Changing a nanobody at its interface with NEDD8

The starting design is a 114-residue nanobody modelled against the ubiquitin-like protein NEDD8, with its three binding loops (CDRs) and part of its framework lying across the target's sheet and neighbouring loops. All structures and binding effects here are computed, and none is an experimental measurement.

Target sequence: MLIKVKTLTGKEIEIDIEPTDKVDRIKERVEEKEGIPPQQQRLIFSGKQMNDDKTAQDYKVQGGSVLHLVLALRGGQH

Starting nanobody: QVQLQESGGGLVQAGGSLRLSCAASGSTSGIDLMGWYRQAPGKQREFVAISWEGGGSVAGSVKGRFTISRDNAKNTVYLQMNSLEPEDTAVYYCNVNIRQRDYWGQGTQVTVSA

Folding the sequences together gives this model.
Amino acid sequence: MLIKVKTLTGKEIEIDIEPTDKVDRIKERVEEKEGIPPQQQRLIFSGKQMNDDKTAQDYKVQGGSVLHLVLALRGGQH
Amino acid sequence: QVQLQESGGGLVQAGGSLRLSCAASGSTSGIDLMGWYRQAPGKQREFVAISWEGGGSVAGSVKGRFTISRDNAKNTVYLQMNSLEPEDTAVYYCNVNIRQRDYWGQGTQVTVSA
Repeated sequence: MLIKVKTLTGKEIEIDIEPTDKVDRIKERVEEKEGIPPQQQRLIFSGKQMNDDKTAQDYKVQGGSVLHLVLALRGGQH
Repeated sequence: QVQLQESGGGLVQAGGSLRLSCAASGSTSGIDLMGWYRQAPGKQREFVAISWEGGGSVAGSVKGRFTISRDNAKNTVYLQMNSLEPEDTAVYYCNVNIRQRDYWGQGTQVTVSA
């Protein structure tokens, strides 16, 4: 199923996932497209931060859902 | 319909403080994110701070000076701005994401004089 990941700057990327994919797998797909290591990613859906060990269906993610990507940056932005 | 009521902006001297508030009303069930962006004249809108359930983050350029907090019972997000610098001068926009839709405030001017 196709979902969108939206960054804080408003950029949307589209990824194809299965309902049984774990959140850490979703973060790997984001890394493939954006180059951001999964450990720097926070994914937010329905107002909650998603846990790596749970699946897309555990959070009731569906086709066309938008996940919000927030970066766990170390220090400032240069 | 969702309405955002921003308040707290104004003119302040460098080193001073301001507290911005943004209250969301109307069809507010399902809030994903509440936050603040800013835009200085001639520049692109930039991220300042974001809040989600149980957490939040600020931009590196304001870390240690700006703090985000939120009152979930009132659907209100706050931005405490301390140690303000002239470079913080901008229109500050509240952003609320509800059921995957973005709503934007009208903006409040913050002016920091030297």

Numbering runs sequentially along each chain, not by an antibody scheme. From CDR1, D32 hydrogen bonds to the backbone of target S46 and G47, and L33 rests on target I44 and H68. Framework F47 and CDR2's I50 lie against target L8, whose backbone bonds to framework Y37. Also in CDR2, W52 covers target R42, I44 and V70, and E53 pairs backbones with target G47. From CDR3, N97 hydrogen bonds to target H68, Q100 bonds to the backbone of target V66, and D102 forms a salt bridge with target K6.

Each step changes the nanobody and is compared with the reference, the best design so far.

The first step is W52F, under which binding is predicted to be impaired. The tryptophan spans target R42, I44 and V70, and with phenylalanine the model finds no reliable placement for the nanobody. The smaller ring may cover too little of this largely hydrophobic strand surface.

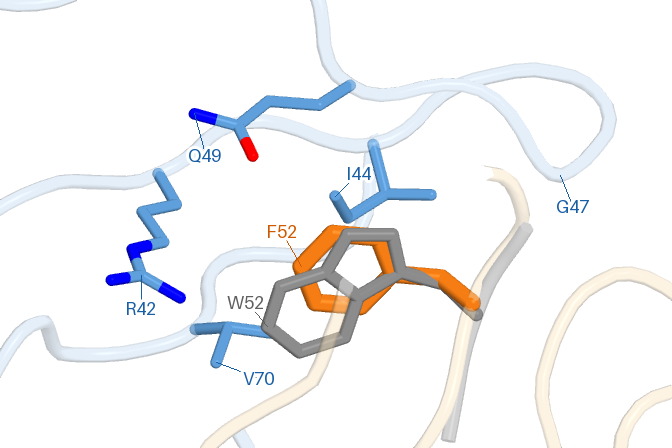
W52F beside target R42, I44 and V70, with the old side chain gray, the new one orange and target residues blue. Dashes in these pictures mark polar contacts in a single prediction; the text goes by what most predictions agree on, which may be fewer bonds.

Checked in silico, L33F with I50F looks like a downgrade. L33 sits against target I44 and H68, and I50 against target L8. With rigid rings at both positions, the docking becomes uncertain. Crowding is plausible, though either change could be responsible.

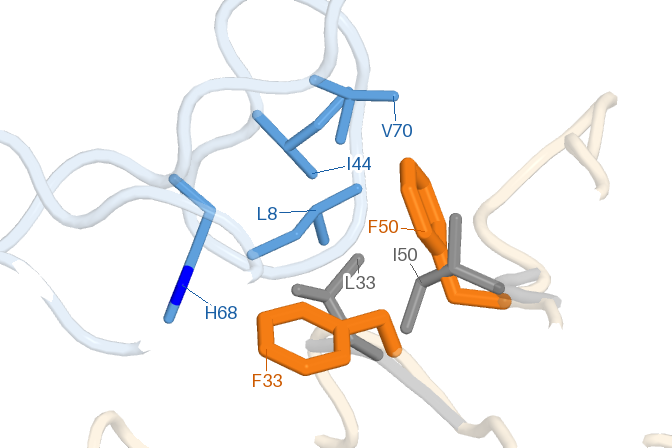
I50F and L33F laid onto the earlier pose, near target L8, I44 and H68.

D32E with S57F appears to have little effect on predicted binding. E32 keeps the backbone bond to target S46 but loses the one to G47. In CDR2, S57 only grazes target R42, V70 and L71, whereas F57 settles against target L8, V70 and L73. The added hydrophobic contact brings no net gain in this pairing, and the starting design remains the reference.

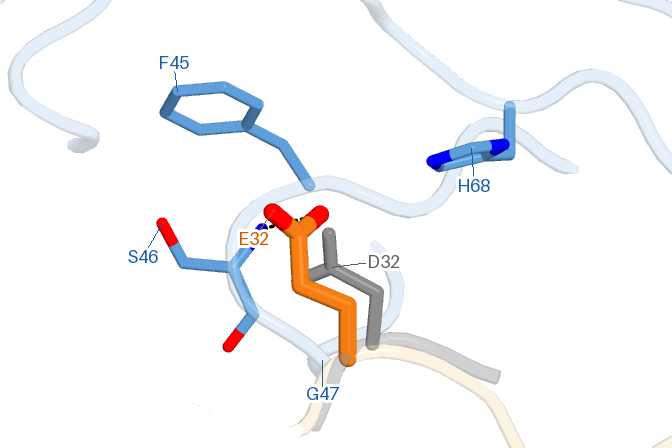
D32E beside target S46 and G47.

Under I31H, L33I, W52N and S57Y, binding is expected to be impaired. I31 and S57 have only glancing contacts to lose, but L33 and W52 both cover target I44. No dependable complex emerges, perhaps because a small, polar asparagine cannot replace the tryptophan's broad face.

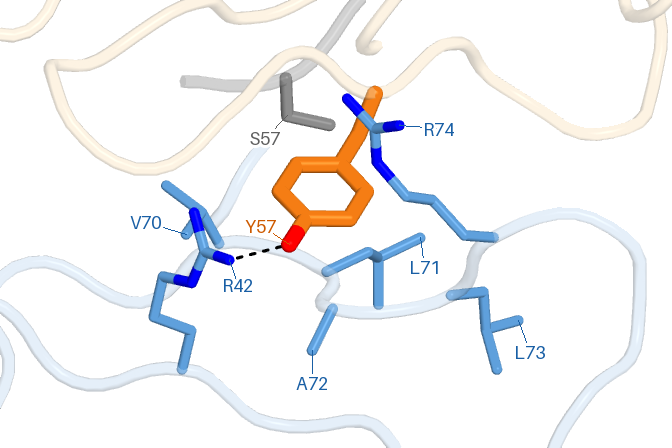
S57Y near target R42, V70, L71 and L73.

The combination D32H, L33H, S57Q and N97H also computes as a downgrade. Histidines replace the group bonding to the target's S46 loop, the leucine on target I44 and the asparagine bonded to target H68. The model cannot place this variant with confidence, and the cause cannot be narrowed to one change.

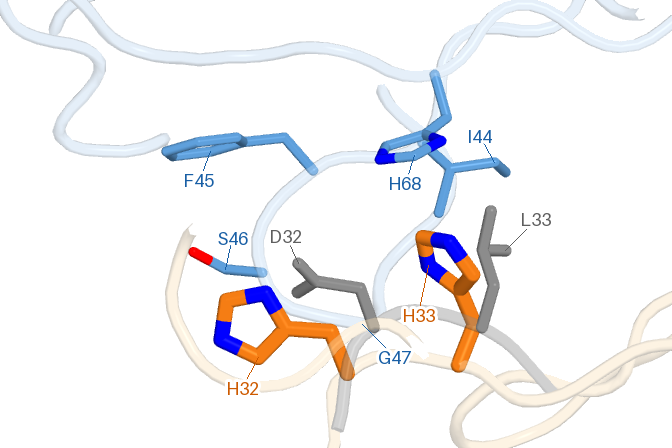
D32H and L33H near target I44, S46, G47 and H68.

I31R with D32G appears to leave modelled binding about the same. R31, like the isoleucine, only brushes the target's loop around G47. Glycine gives up the aspartate's backbone bonds to that loop, so these bonds seem dispensable, at least alongside R31.

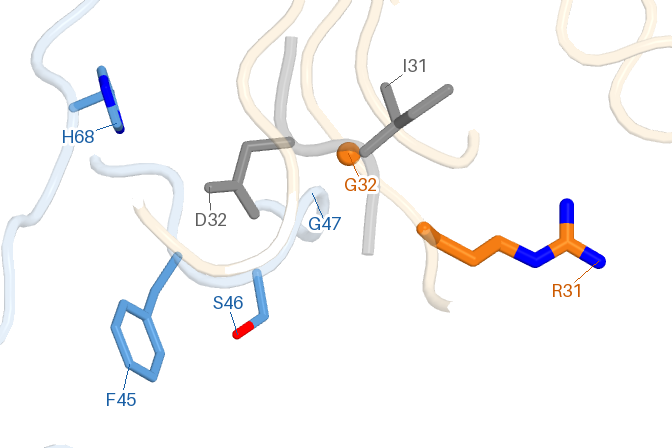
D32G and I31R beside target S46 and G47.

Under E53D, G56T, S57F and D102E, binding is predicted to be improved. D53 keeps the backbone pairing with target G47, though not the glutamate's contact with K48. T56 remains at the fringe of target R42, and E102 preserves the salt bridge to target K6. The clearest addition is F57 lying on target L8 and V70, a good chemical match for a nonpolar ring. Since S57F gave no gain when paired with D32E, the credit stays with the group. All four changes enter the reference.

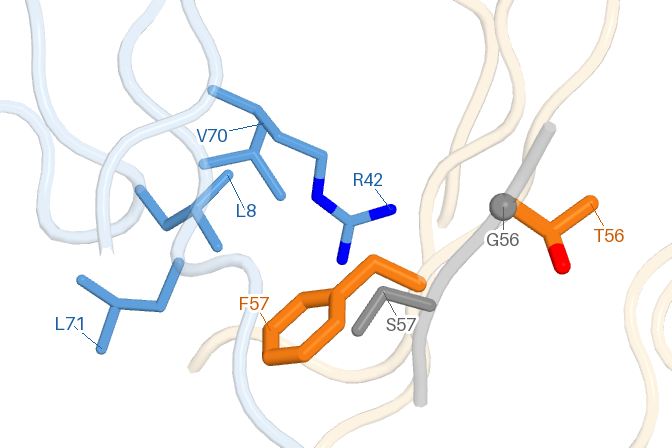
S57F and G56T near target L8, R42 and V70.

In silico, I31R, D32T, L33F and I50V together look like a severe downgrade, and the binding position is left unresolved. R31 was tolerated earlier, which turns suspicion toward the other changes. F33 may crowd target I44 and H68, while the shorter V50 may fall short of target L8.

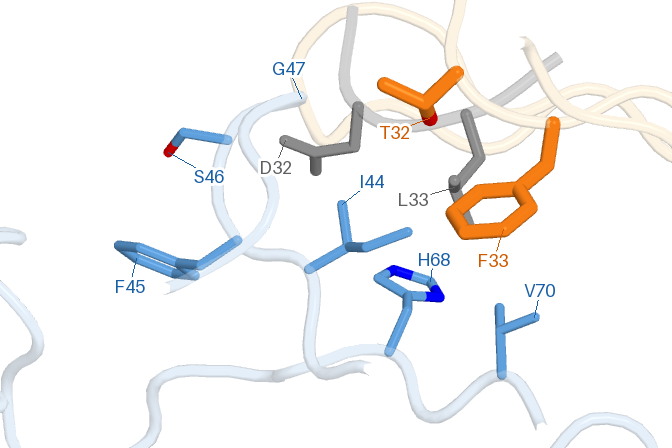
L33F and D32T near target I44, S46 and H68.

L33P, I50Q, F57I and A59M appear to impair predicted binding greatly. Proline constrains the CDR1 backbone, glutamine puts a polar group where I50 met target L8, and isoleucine removes the ring from target L8 and V70. A59, in CDR2, has no lasting contact to lose. The model settles on no clear arrangement, plausibly because several hydrophobic contacts are disturbed at once.

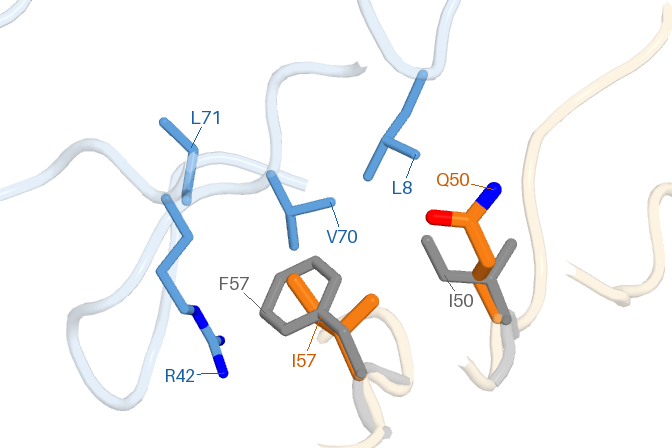
F57I and I50Q laid onto the earlier pose, near target L8 and V70.

Binding under D32S is predicted to be preserved. Serine still touches target S46 but makes none of the aspartate's backbone bonds. This single change supports the idea that those bonds contribute little. The reference is unchanged.

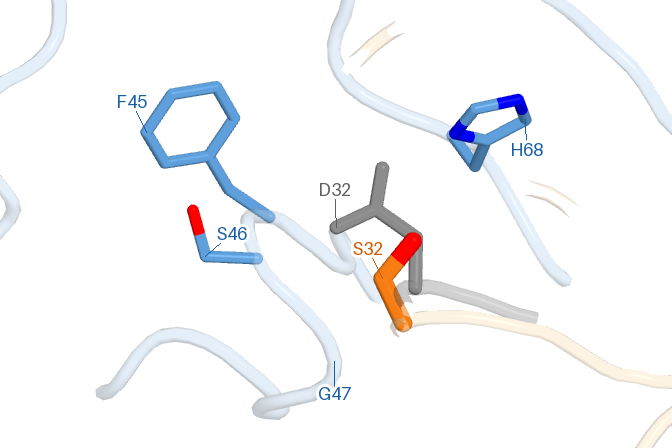
D32S beside target S46 and G47.

Checked in silico on its own, D32E looks like an upgrade. The glutamate rests against target S46 without the backbone bonds, while L33 loses contact with target I44 and N97 eases away from target H68. These contacts do not explain the gain. The same change brought no benefit alongside S57F in the starting design, so its value may depend on its surroundings. E32 joins the reference.

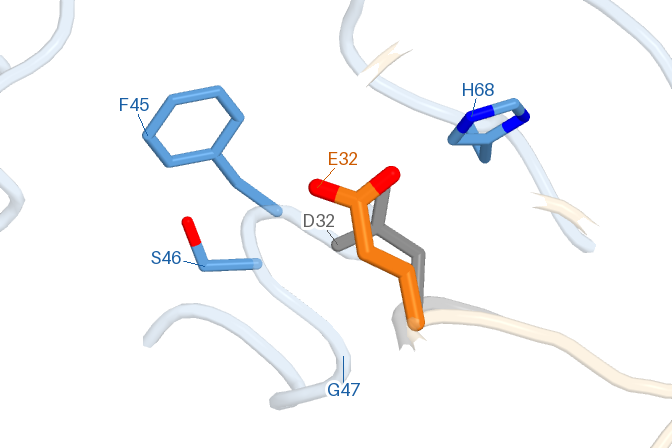
D32E near target F45, S46, G47 and H68.

E32D with D53E, which restores two starting residues, appears to impair modelled binding. D32 regains a bond to the backbone of target G47, E53 leans on target K48, and F57 picks up target L71. More contact thus accompanies a poorer result. The decline agrees with the preceding step at position 32, although position 53 may share in it.

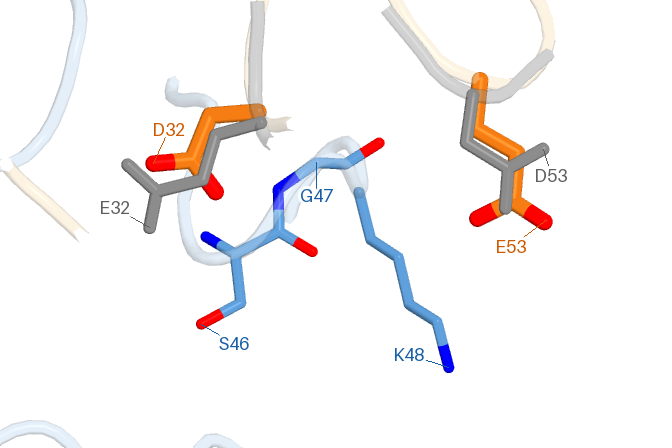
E32D and D53E beside target S46, G47 and K48.

Under W52Q and F57N, binding is expected to be strongly impaired. Both CDR2 rings become amides, which are poorly suited to covering target L8, I44 and V70. The model offers no trustworthy complex, consistent with a need for nonpolar bulk here.

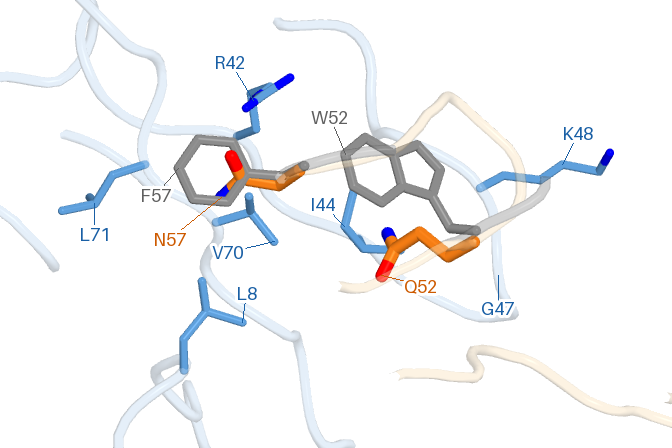
F57N and W52Q laid onto the earlier pose, near target L8, I44 and V70.

G54D with N97W computes as a major upgrade. N97 by now only skims target H68, whereas W97 lies across target K6, V66 and H68. A broad indole ring suits this strand surface, where it can meet a valine, a histidine ring and the hydrocarbon stem of a lysine. D54, in CDR2, has no steady contact, like the glycine before it, although neighbouring D53 gains contact with target G47. The tryptophan is the likelier source of the gain, but an indirect effect of D54 cannot be excluded. Both are carried forward.

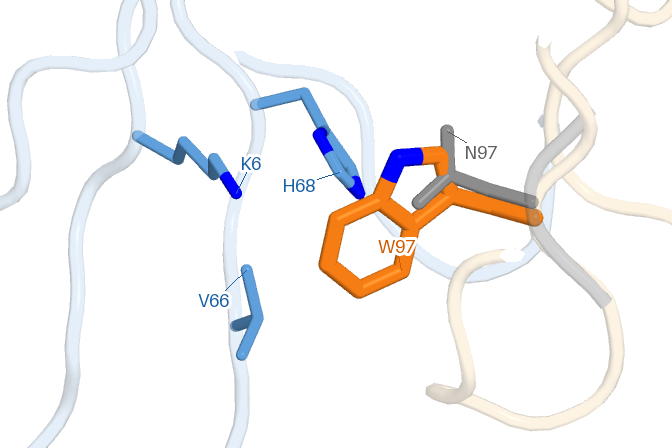
N97W beside target K6, V66 and H68.

E32R, D54G, F57Y and E102R appear to impair predicted binding severely, leaving the nanobody's placement in doubt. R102 puts a positive charge where glutamate paired with target K6, so repulsion is a reasonable suspect. The step also reverses the charge beside target S46, removes the acid at 54 and adds a hydroxyl to the ring on target L8 and V70, and any of these could contribute.

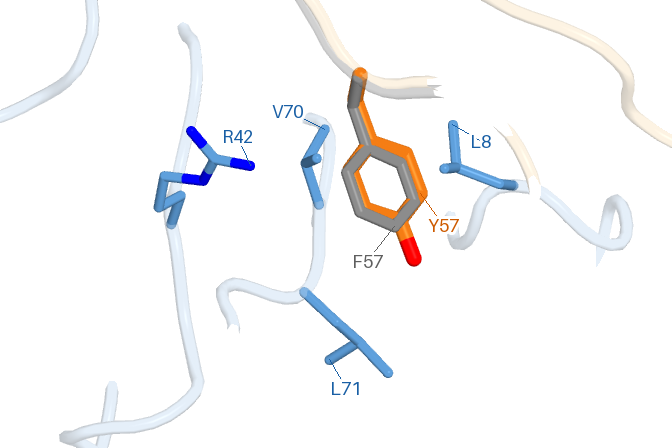
F57Y laid onto the earlier pose, near target L8 and V70.

Binding under E32N is predicted to be greatly impaired. Asparagine keeps the contact with target S46 and adds a bond to the backbone of G47, and L33 returns to target I44. The contacts do not account for the loss. Nor is charge a complete answer, since neutral serine earlier matched aspartate. The pattern resembles the earlier D32 designs, so glutamate may favor a subtly different seating of CDR1.

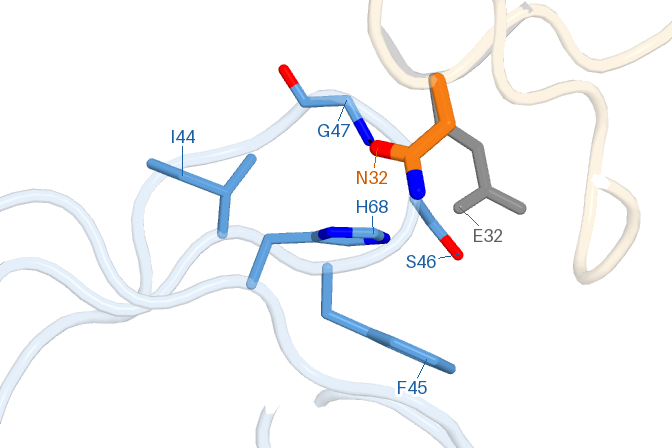
E32N near target I44, S46 and G47.

Checked in silico, W52F, D53E, F57L and Q100N look like a large downgrade. W52 lies on target I44, G47 and V70 in the reference, and F52 trades V70 for Q49. L57 keeps target V70 but loses L8, as does the unchanged I50. E53 retains its backbone pairing but lacks the salt bridge that D53 now makes with target K48. N100 preserves the bond to target V66 and adds contact with S65. Thinner coverage of target L8 and V70 and the lost salt bridge are both plausible causes.

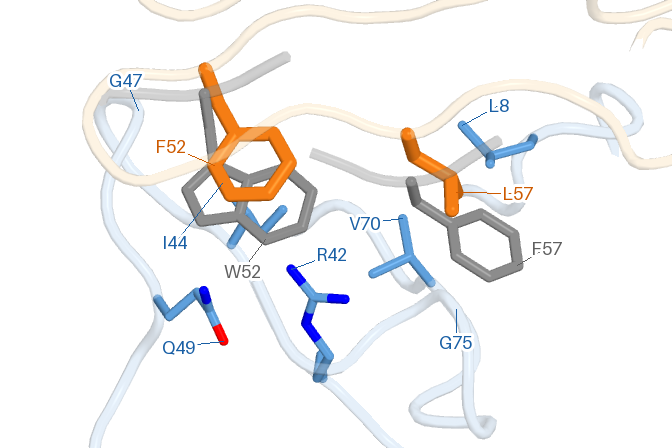
W52F and F57L near target L8, I44, Q49 and V70.

E32Q, W52Q, F57R and W97L appear to weaken modelled binding greatly. The rings covering target L8, I44, V66, H68 and V70 give way to polar or smaller side chains, and the acid beside target S46 is neutralized. No convincing complex is found, probably in part because so much aromatic surface is lost.

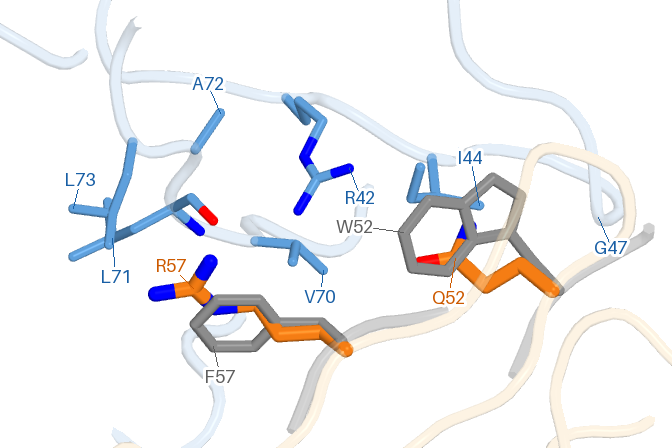
W52Q and F57R laid onto the earlier pose, near target R42, I44 and V70.

The best design overall is the reference set by G54D and N97W. It differs from the start by D32E, E53D, G54D, G56T, S57F, N97W and D102E, and is predicted to bind far better, with a confidently modelled interface.

Final nanobody: QVQLQESGGGLVQAGGSLRLSCAASGSTSGIELMGWYRQAPGKQREFVAISWDDGTFVAGSVKGRFTISRDNAKNTVYLQMNSLEPEDTAVYYCNVWIRQREYWGQGTQVTVSA

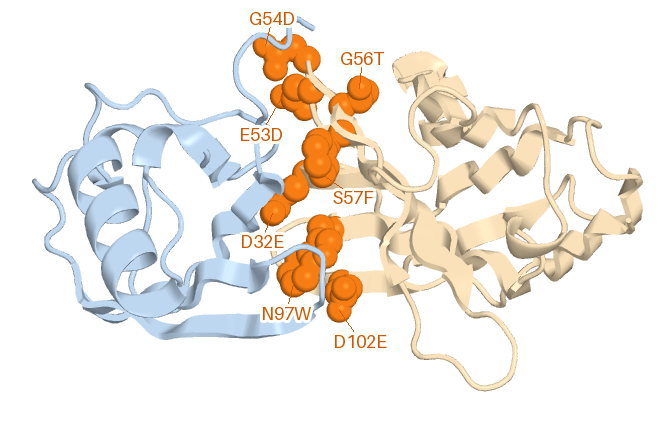
The whole final complex, with the target pale blue, the nanobody pale orange and the side chains that differ from the start as orange spheres.

Against NEDD8, the predictions favor broad nonpolar coverage of the sheet and the adjoining L8 loop. On the nanobody, that means tryptophan at 52 over target I44 and V70, phenylalanine at 57 over target L8 and V70, and tryptophan at 97 over target K6, V66 and H68. Medium-sized aliphatic residues, L33 and I50, fill in against target H68 and L8, with framework Y37 and F47 also holding L8.

Around this core, the favored design places E102 against target K6, D53 against target G47 and K48, and Q100 on the backbone of target V66. Glutamate is preferred at 32, beside target S46, for reasons the contacts leave unclear.

The predictions argue against shrinking the aromatic residues or making them polar, altering L33 or I50, and putting a positive charge opposite target K6, though most of this evidence comes from combined changes. Single changes speak more directly against phenylalanine at 52 and asparagine at 32, and the latter shows that an extra hydrogen bond to the target's G47 loop is no guarantee of better predicted binding.